Biochemist: Our target is the chemotaxis protein CheX from Paenibacillaceae. Where does the nanobody sit?

Structural biologist: On a largely helical surface with hydrophobic patches, acidic residues and an adjoining loop. The structures and binding effects are computed estimates, untested by experiment.

Biochemist: The target sequence is: MTDLVHPFFKATQEVFRLMLDLDIQKAAPEQVAELQNKALYVSIGIIGDLEGKIDYCFPESMTLEIVRILSGMEMSELDDFVTSAISEVVNIISGNAMTGLFENQVQCDIQTPHIQIAEANAEWGQSGNFLSLETSIGPLLVDIQLTNKAA

The starting nanobody, numbered sequentially, is: QVQLVETGGGLVQPGGSLRLSCTASGYTFGYTVDNWVRQAPGKGLEWLSGILHNVPPAYYVDSVKGRFTISRDNAKNTLYLQMNSLQPDDTAVYFCARRIYNLERQTKSEYWGQGTQVTVSS

Predicted starting complex, target first:
């Protein structure tokens, strides 16, 4: 069985450490139950040996802090710059995870991310391949919805 | 090694325009974050604008939004700042800065130019 969670955890950890100077730790899903009122949801399609999508949930305050770290400039709203910046972070994480899958002979590509700003949803992340991550700037939730390509 | 060189500064009257250039020499592997930053006399650094790996839209601090435009020409490895409607309080040394993240090597680097003087005076 291909471990789908580890490549995404490793990719997220590498990006956070290098680009944001932040550590991440795995957390139990029940420990991340109370998200902020707004979050940025980024969905990225996956094609190849595995098919489906990866959903990332960034709380509003975390989103703004990530962009402040990357841009050097204070951000107060989830505007087009902020959403584009987080979309690029998702591209980088997801692409790095695809490299990790390729090292285990699983070849996949990413599609263009789709972004939505919404209220936090308690039902989110019930797929069974769910990463709940703690960071010093908030929780990050990753829902891995991938299956083998139909024969 | 990356070296950044700013050009295009000078003396201009209020309401005038200038275009700053920042040409990078050296080879870049990885994701880049490019910024224009200025330092007015006796003041600290003020980050004005940024581009994350040539991803639109660019960001601008409120004081220059609508007047300044950042852009990048990857073929010439050059970052630009078009400055319009210049006012005396835009007088400063203007720097370009580039951070480079190489995920494969797990390295990050930060480079700054030497700066170019912009003076807005009647």
């Amino acid at each position: 069985m291909t471990d789908l969670v580890h490549p995404f955890f490793k990719a997220t950890q590498e990006v956070f450490r290098l680009m944001l100077d932040l550590d991440i730790q795995k957390a139990a899903p029940e420990q991340v139950a109370e998200l902020q009122n707004k979050a940025l949801y980024v969905s990225i399609g996956i094609i190849g040996d595995l098919e489906g999508k990866i959903d990332y949930c960034f709380p509003e305050s975390m989103t703004l802090e990530i962009v402040r770290i990357l841009s050097g400039m204070e951000m107060s709203e989830l505007d087009d710059f902020v959403t584009s910046a987080i979309s690029e972070v998702v591209n980088i994480i997801s692409g790095n995870a695809m490299t990790g899958l390729f090292e285990n002979q699983v070849q996949c590509d990413i599609q263009t991310p789709h972004i939505q700003i919404a209220e936090a949803n308690a039902e989110w992340g019930q797929s069974g391949n769910f990463l709940s991550l703690e960071t010093s700037i908030g929780p990050l939730l990753v829902d891995i919805q991938l299956t083998n390509k139909a024969a | 090694q990356v070296q950044l060189v700013e050009t295009g500064g000078g003396l201009v009257q209020p309401g005038g325009s200038l275009r700053l250039s920042c040409t990078a020499s050296g080879y870049t592997f990885g994701y880049t974050v490019d910024n224009w930053v200025r330092q007015a006399p006796g003041k600290g650094l003020e980050w004005l604008s940024g581009i994350l790996h040539n991803v639109p839209p660019a960001y601008y601090v409120d004081s220059v939004k609508g007047r300044f435009t950042i852009s990048r020409d990857n073929a010439k490895n050059t970052l630009y700042l078009q400055m319009n409607s210049l006012q005396p309080d835009d007088t400063a040394v203007y720097f370009c800065a580039r951070r480079i993240y190489n995920l494969e090597r797990q390295t990050k680097s930060e480079y700054w130019g030497q700066g170019t003087q912009v003076t807005v005076s009647s």

First, what does A58P/Y101F do? Binder A58 in CDR2 grazes target F81, and Y101 in CDR3 rests against target L18 and M19.

Structural biologist: It is predicted to be advantageous and becomes the baseline. Both positions keep their partners, so contacts don't explain the gain.

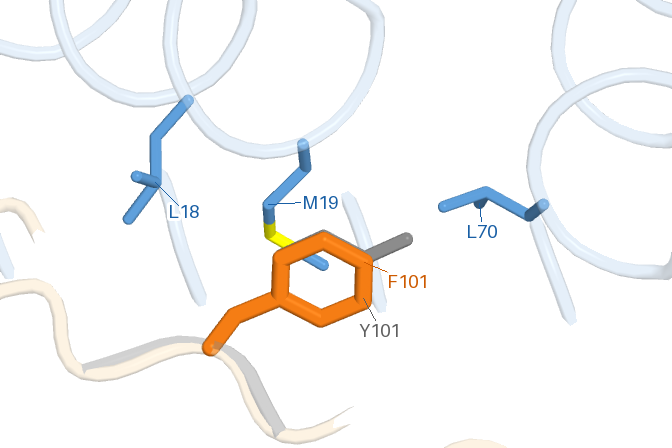
Y101F beside target L18, M19 and L70, with the old side chain gray, the new orange and target residues blue. Dashes in these pictures mark polar contacts in a single prediction; only those that persist from model to model count as bonds in the text.

Biochemist: And V33L/L52S/R99M/K108L? V33 grazes target L70, L52 contacts L70, F81 and A85, R99 hydrogen-bonds to the I69 and L70 backbone, and K108 meets L18 and salt-bridges D21.

Structural biologist: Severely damaging, by prediction. No reliable pose emerges, perhaps because polar anchors and hydrophobic packing disappear together.

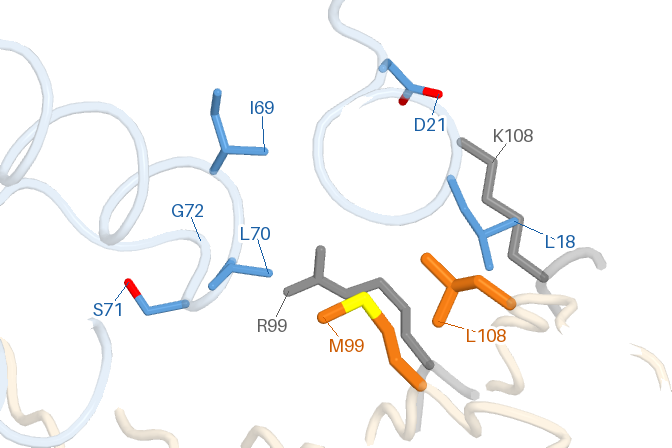
R99M/K108L overlaid on the baseline pose, near target L18, D21, I69 and L70.

Biochemist: What about L52F/P57Q/F101H/L103F? L52 and P57 share target F81, while F101 and L103 share L18.

Structural biologist: This mutant is predicted to be very damaging and cannot be placed confidently. Added bulk and polarity may disrupt both hydrophobic patches.

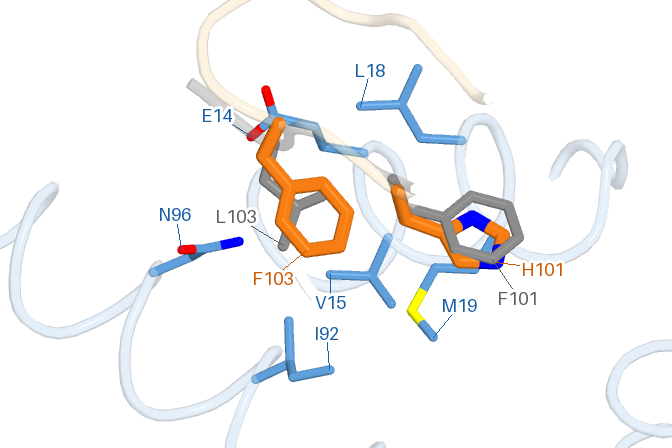
L103F/F101H near target V15, L18 and M19.

Biochemist: V55I/Y59L/F101N/Q106R? The old residues touch target F81, M73, L18 and E14, respectively, among others.

Structural biologist: The prediction is heavily damaging, with no dependable pose. Removing two aromatic rings could cost substantial packing.

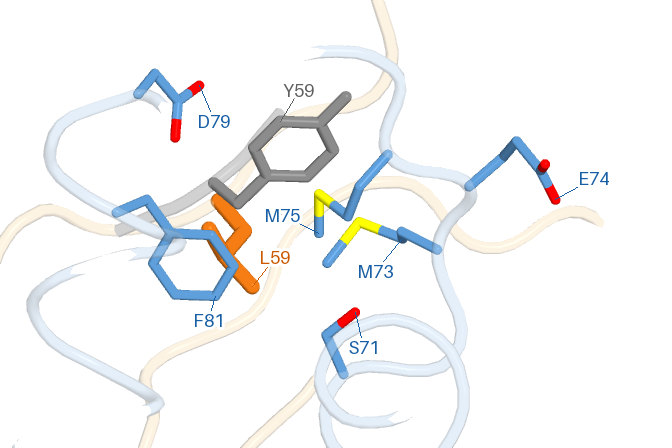
Y59L overlaid on the baseline pose, near target M73, M75 and F81.

Biochemist: Take V55I/R99K. V55 lies against target F81, S84, A85 and E88, and R99 bonds to the backbone.

Structural biologist: That pair is predicted to be damaging. I55 keeps only S84 and E88, and K99 merely brushes I69 and L70. Contacts gained elsewhere apparently fail to compensate.

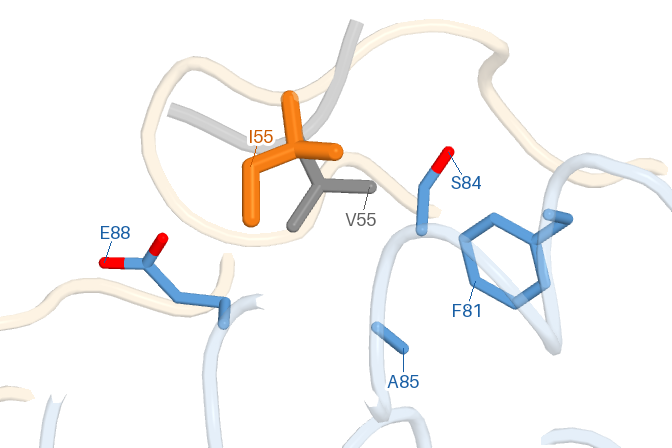
V55I beside target F81, S84, A85 and E88.

Biochemist: How about L52I/Y59H? L52 meets target L70, F81 and A85; Y59 covers M73, M75 and F81 and hydrogen-bonds to E74's backbone.

Structural biologist: It is predicted to be advantageous, and both carry forward. I52 trades A85 for S71, and H59 keeps the packing without the bond. Binder N54 gains a hydrogen bond to target E88, suggesting CDR2 settles more favorably.

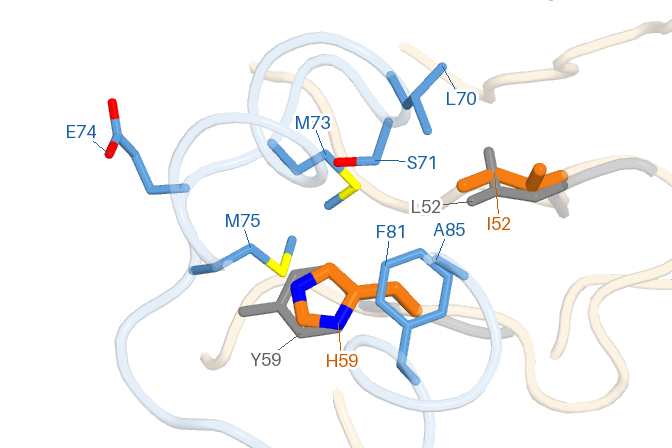
Y59H/L52I near target L70, S71, M73 and F81.

Biochemist: And P56N/R99L? P56 skims target S84, while R99 holds the I69 and L70 backbone.

Structural biologist: The predicted effect is strongly damaging. N56 still skims S84, but L99 has no stable partner, and binder N35 loses its bond to target S71. Leucine's inability to donate side-chain hydrogen bonds probably matters.

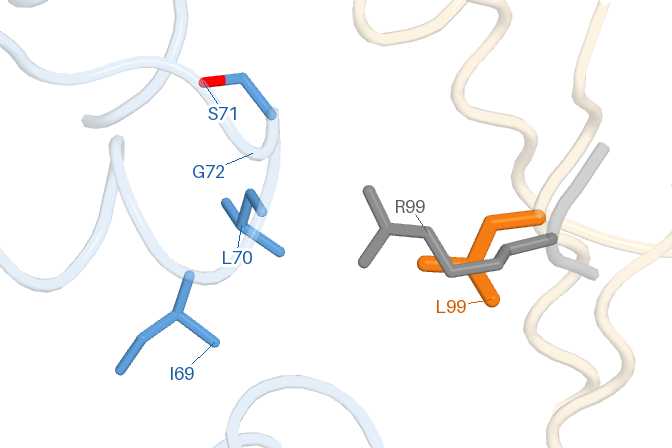
R99L near target I69, L70 and S71.

Biochemist: Consider H53E/N54K/P57V/Q106G. H53 grazes target E88, N54 hydrogen-bonds to it, P57 contacts F81 and S84, and Q106 meets E14.

Structural biologist: Together they are predicted to be advantageous, giving a new baseline. E53 grazes E88, K54 lies against it, V57 contacts D80 and F81, and G106 brushes L18. Lysine may suit the acidic surroundings, though no substitution is isolated.

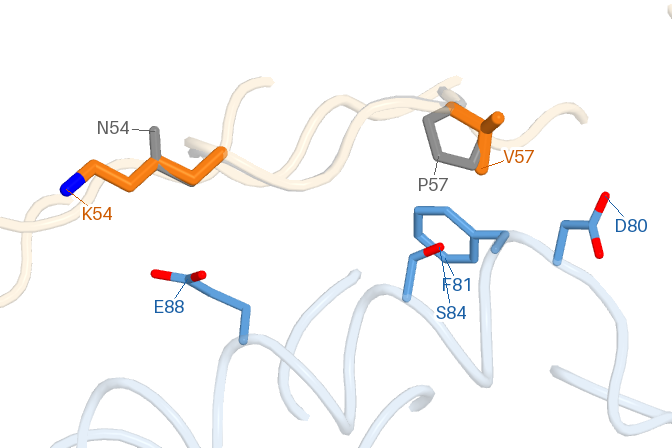
P57V/N54K beside target D80, F81, S84 and E88.

Biochemist: V57Y/R99F/N102V/G106F? V57 contacts target D80 and F81, R99 bonds to the backbone, and N102 and G106 skim L18.

Structural biologist: Predicted to be severely damaging, without a trustworthy pose. Three new rings may crowd the interface, and phenylalanine cannot replace arginine's bonds.

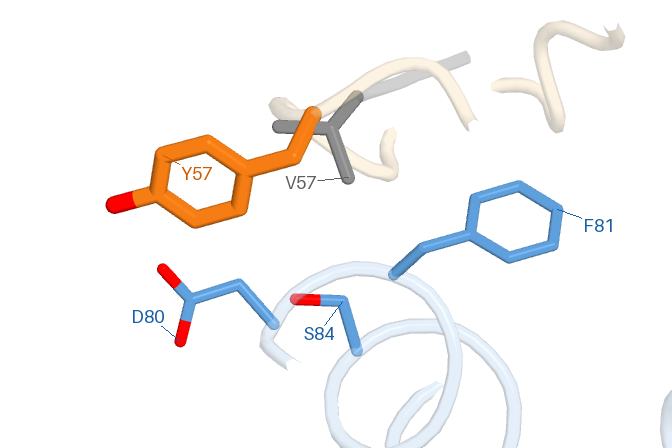
V57Y near target D80, F81 and S84.

Biochemist: What of V55T/L103H? V55 sits along the target helix bearing S84, and L103 covers V15, L18 and M19.

Structural biologist: This comes out as damaging in the predictions. T55 hydrogen-bonds to S84's backbone but loses its other partners, and H103 contacts M19 and I92. The new bond seemingly cannot repay the lost hydrophobic packing.

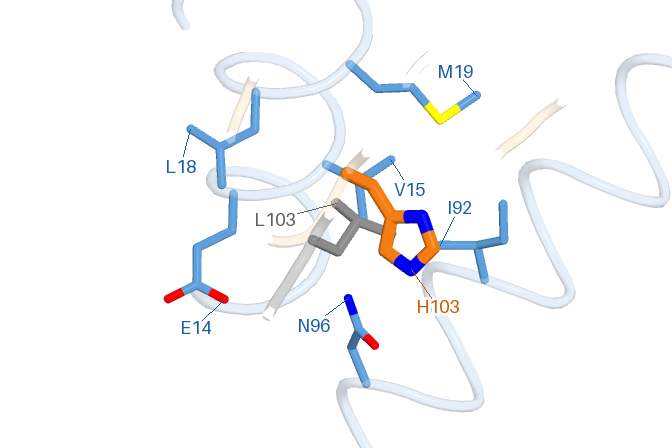
L103H near target V15, L18, M19 and I92.

Biochemist: And V55E/H59Y? V55's partners include target E88; H59 covers M73, M75 and F81.

Structural biologist: The pair is predicted to be highly damaging. Y59 regains the E74 backbone bond, but E55 puts negative charge beside E88, making repulsion the likely cause.

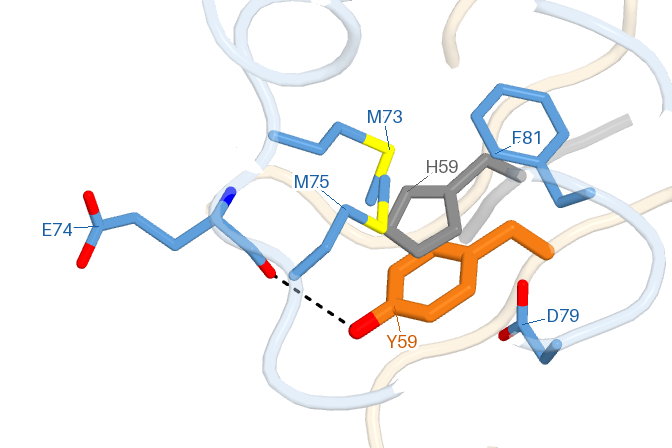
H59Y beside target M73, E74, M75 and F81.

Biochemist: How does H59M/F101V fare? H59 occupies that same patch, and F101 contacts target L18 and M19.

Structural biologist: It is predicted to be very damaging. Both keep their partners, although binder P56 loses its packing against target S84. Contacts explain little here; flat rings may simply fit better.

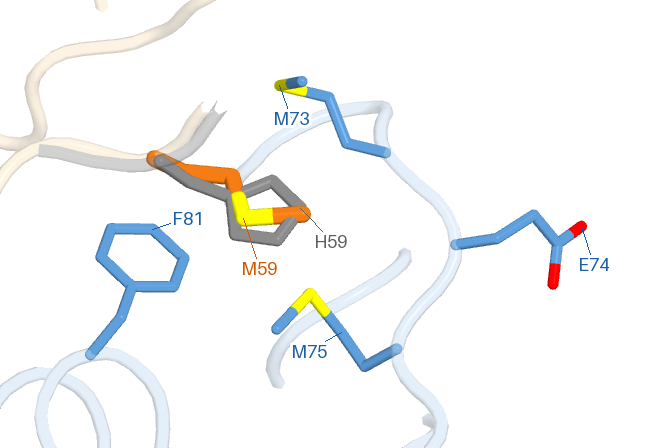
H59M beside target M73, M75 and F81.

Biochemist: V57L/R99H? V57 rests on target D80 and F81, and R99 bonds to I69 and L70.

Structural biologist: Strongly damaging, the predictions say. L57 only grazes its partners, and H99 makes no lasting contact, probably being too short to reach the backbone.

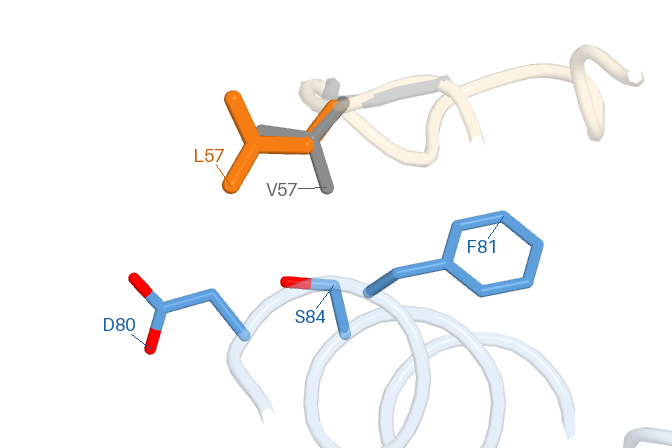
V57L near target D80, F81 and S84.

Biochemist: What about R99K/G106H? R99 makes those backbone bonds, and G106 brushes target L18.

Structural biologist: It is predicted to be tolerated, with essentially no change, so the baseline stays. K99 keeps both bonds this time, and H106 skims E14 and L18. A long, positive donor apparently can serve, so lysine alone may not explain the V55I/R99K result.

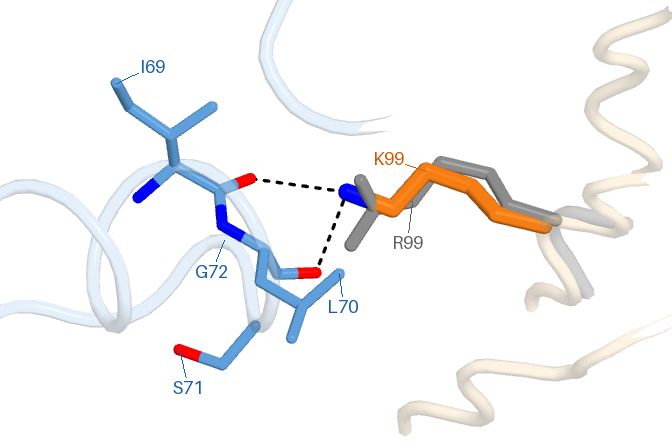
R99K beside target I69, L70, S71 and G72.

Biochemist: And N35S/P56K? N35 in CDR1 hydrogen-bonds to target S71's backbone, and P56 contacts S84.

Structural biologist: The predicted effect is damaging. S35 hardly reaches S71, and K56 finds no steady partner. Serine may be too short, and losing proline may loosen CDR2.

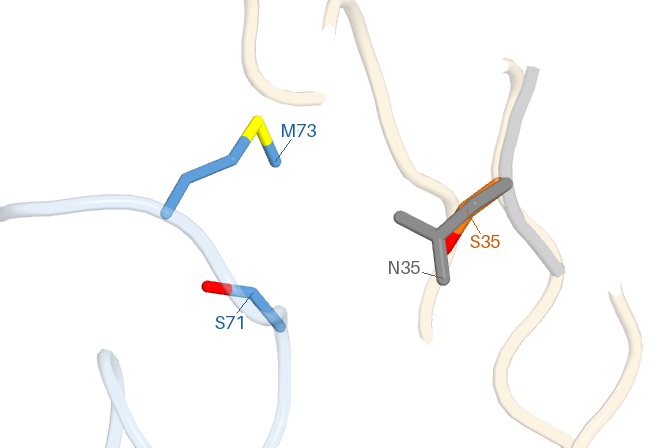
N35S near target S71 and M73.

Biochemist: Take V55Y/H59L. V55 and H59 both touch target F81, with S84 and M73 among their respective partners.

Structural biologist: That mutant is predicted to be severely damaging and has no convincing pose. Tyrosine may overfill valine's space, while leucine removes a ring.

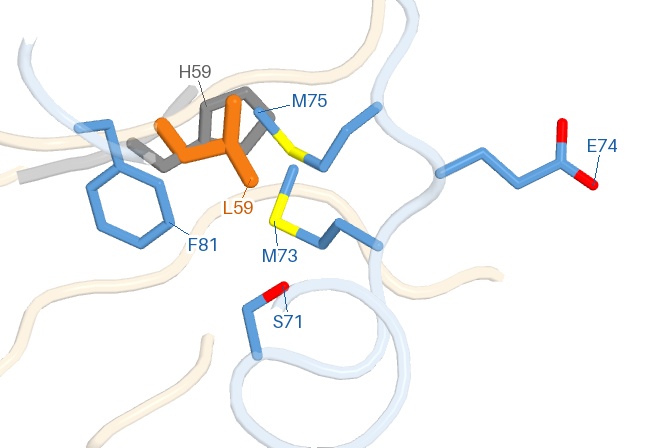
H59L near target M73, M75 and F81.

Biochemist: How about G50F/P56Y/V57E/G106L? G50 grazes target M73 and F81, P56 meets S84, V57 contacts D80 and F81, and G106 skims L18.

Structural biologist: Predictions make it heavily damaging. F50 presses against S71, M73 and F81, and L106 reaches E14, but Y56 disengages, E57 only brushes F81, and binder R99 loses its I69 bond. Phenylalanine may wedge the surfaces apart, and glutamate probably suits D80's neighborhood poorly.

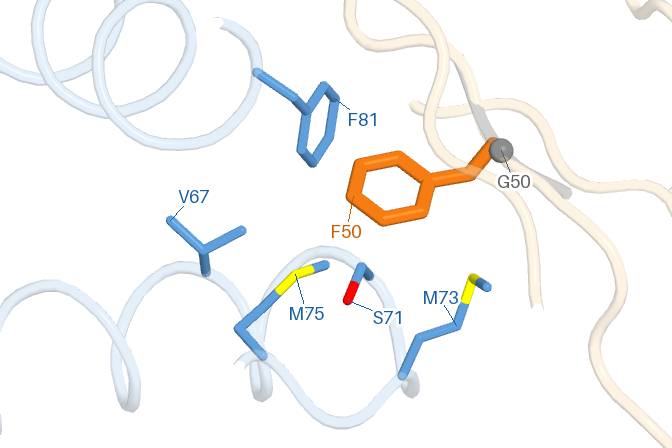
G50F beside target S71, M73 and F81.

Biochemist: Which design is best overall?

Structural biologist: The one carrying L52I/H53E/N54K/P57V/A58P/Y59H/Y101F/Q106G. Together these are predicted to be highly advantageous over the start, with a confidently modeled interface.

Its sequence is: QVQLVETGGGLVQPGGSLRLSCTASGYTFGYTVDNWVRQAPGKGLEWLSGIIEKVPVPHYVDSVKGRFTISRDNAKNTLYLQMNSLQPDDTAVYFCARRIFNLERGTKSEYWGQGTQVTVSS

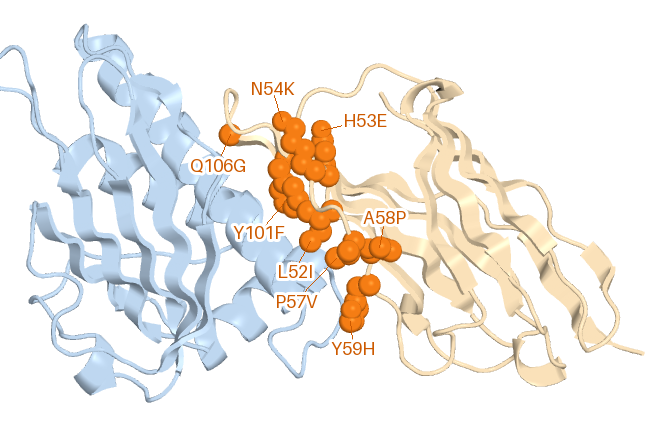
The final complex, with the target pale blue, the binder pale orange and substituted side chains as orange spheres.

Biochemist: So what does CheX want from a binder?

Structural biologist: The predictions favor snug packing on two hydrophobic patches, plus backbone hydrogen bonds. Around target F81, they favor compact aliphatic side chains at binder positions 52, 55 and 57, with a ring at 59 against target M73 and M75. Around target L18 and M19, they favor binder F101 and L103, with K108 pairing with target D21. The target backbone from I69 to S71 is best served by binder N35 and a long, positive donor at 99.

They disfavor hydrophobic or short residues at 99, acids at 55 or 57, and extra bulk in CDR2. Because substitutions come in groups, each of these preferences remains an inference.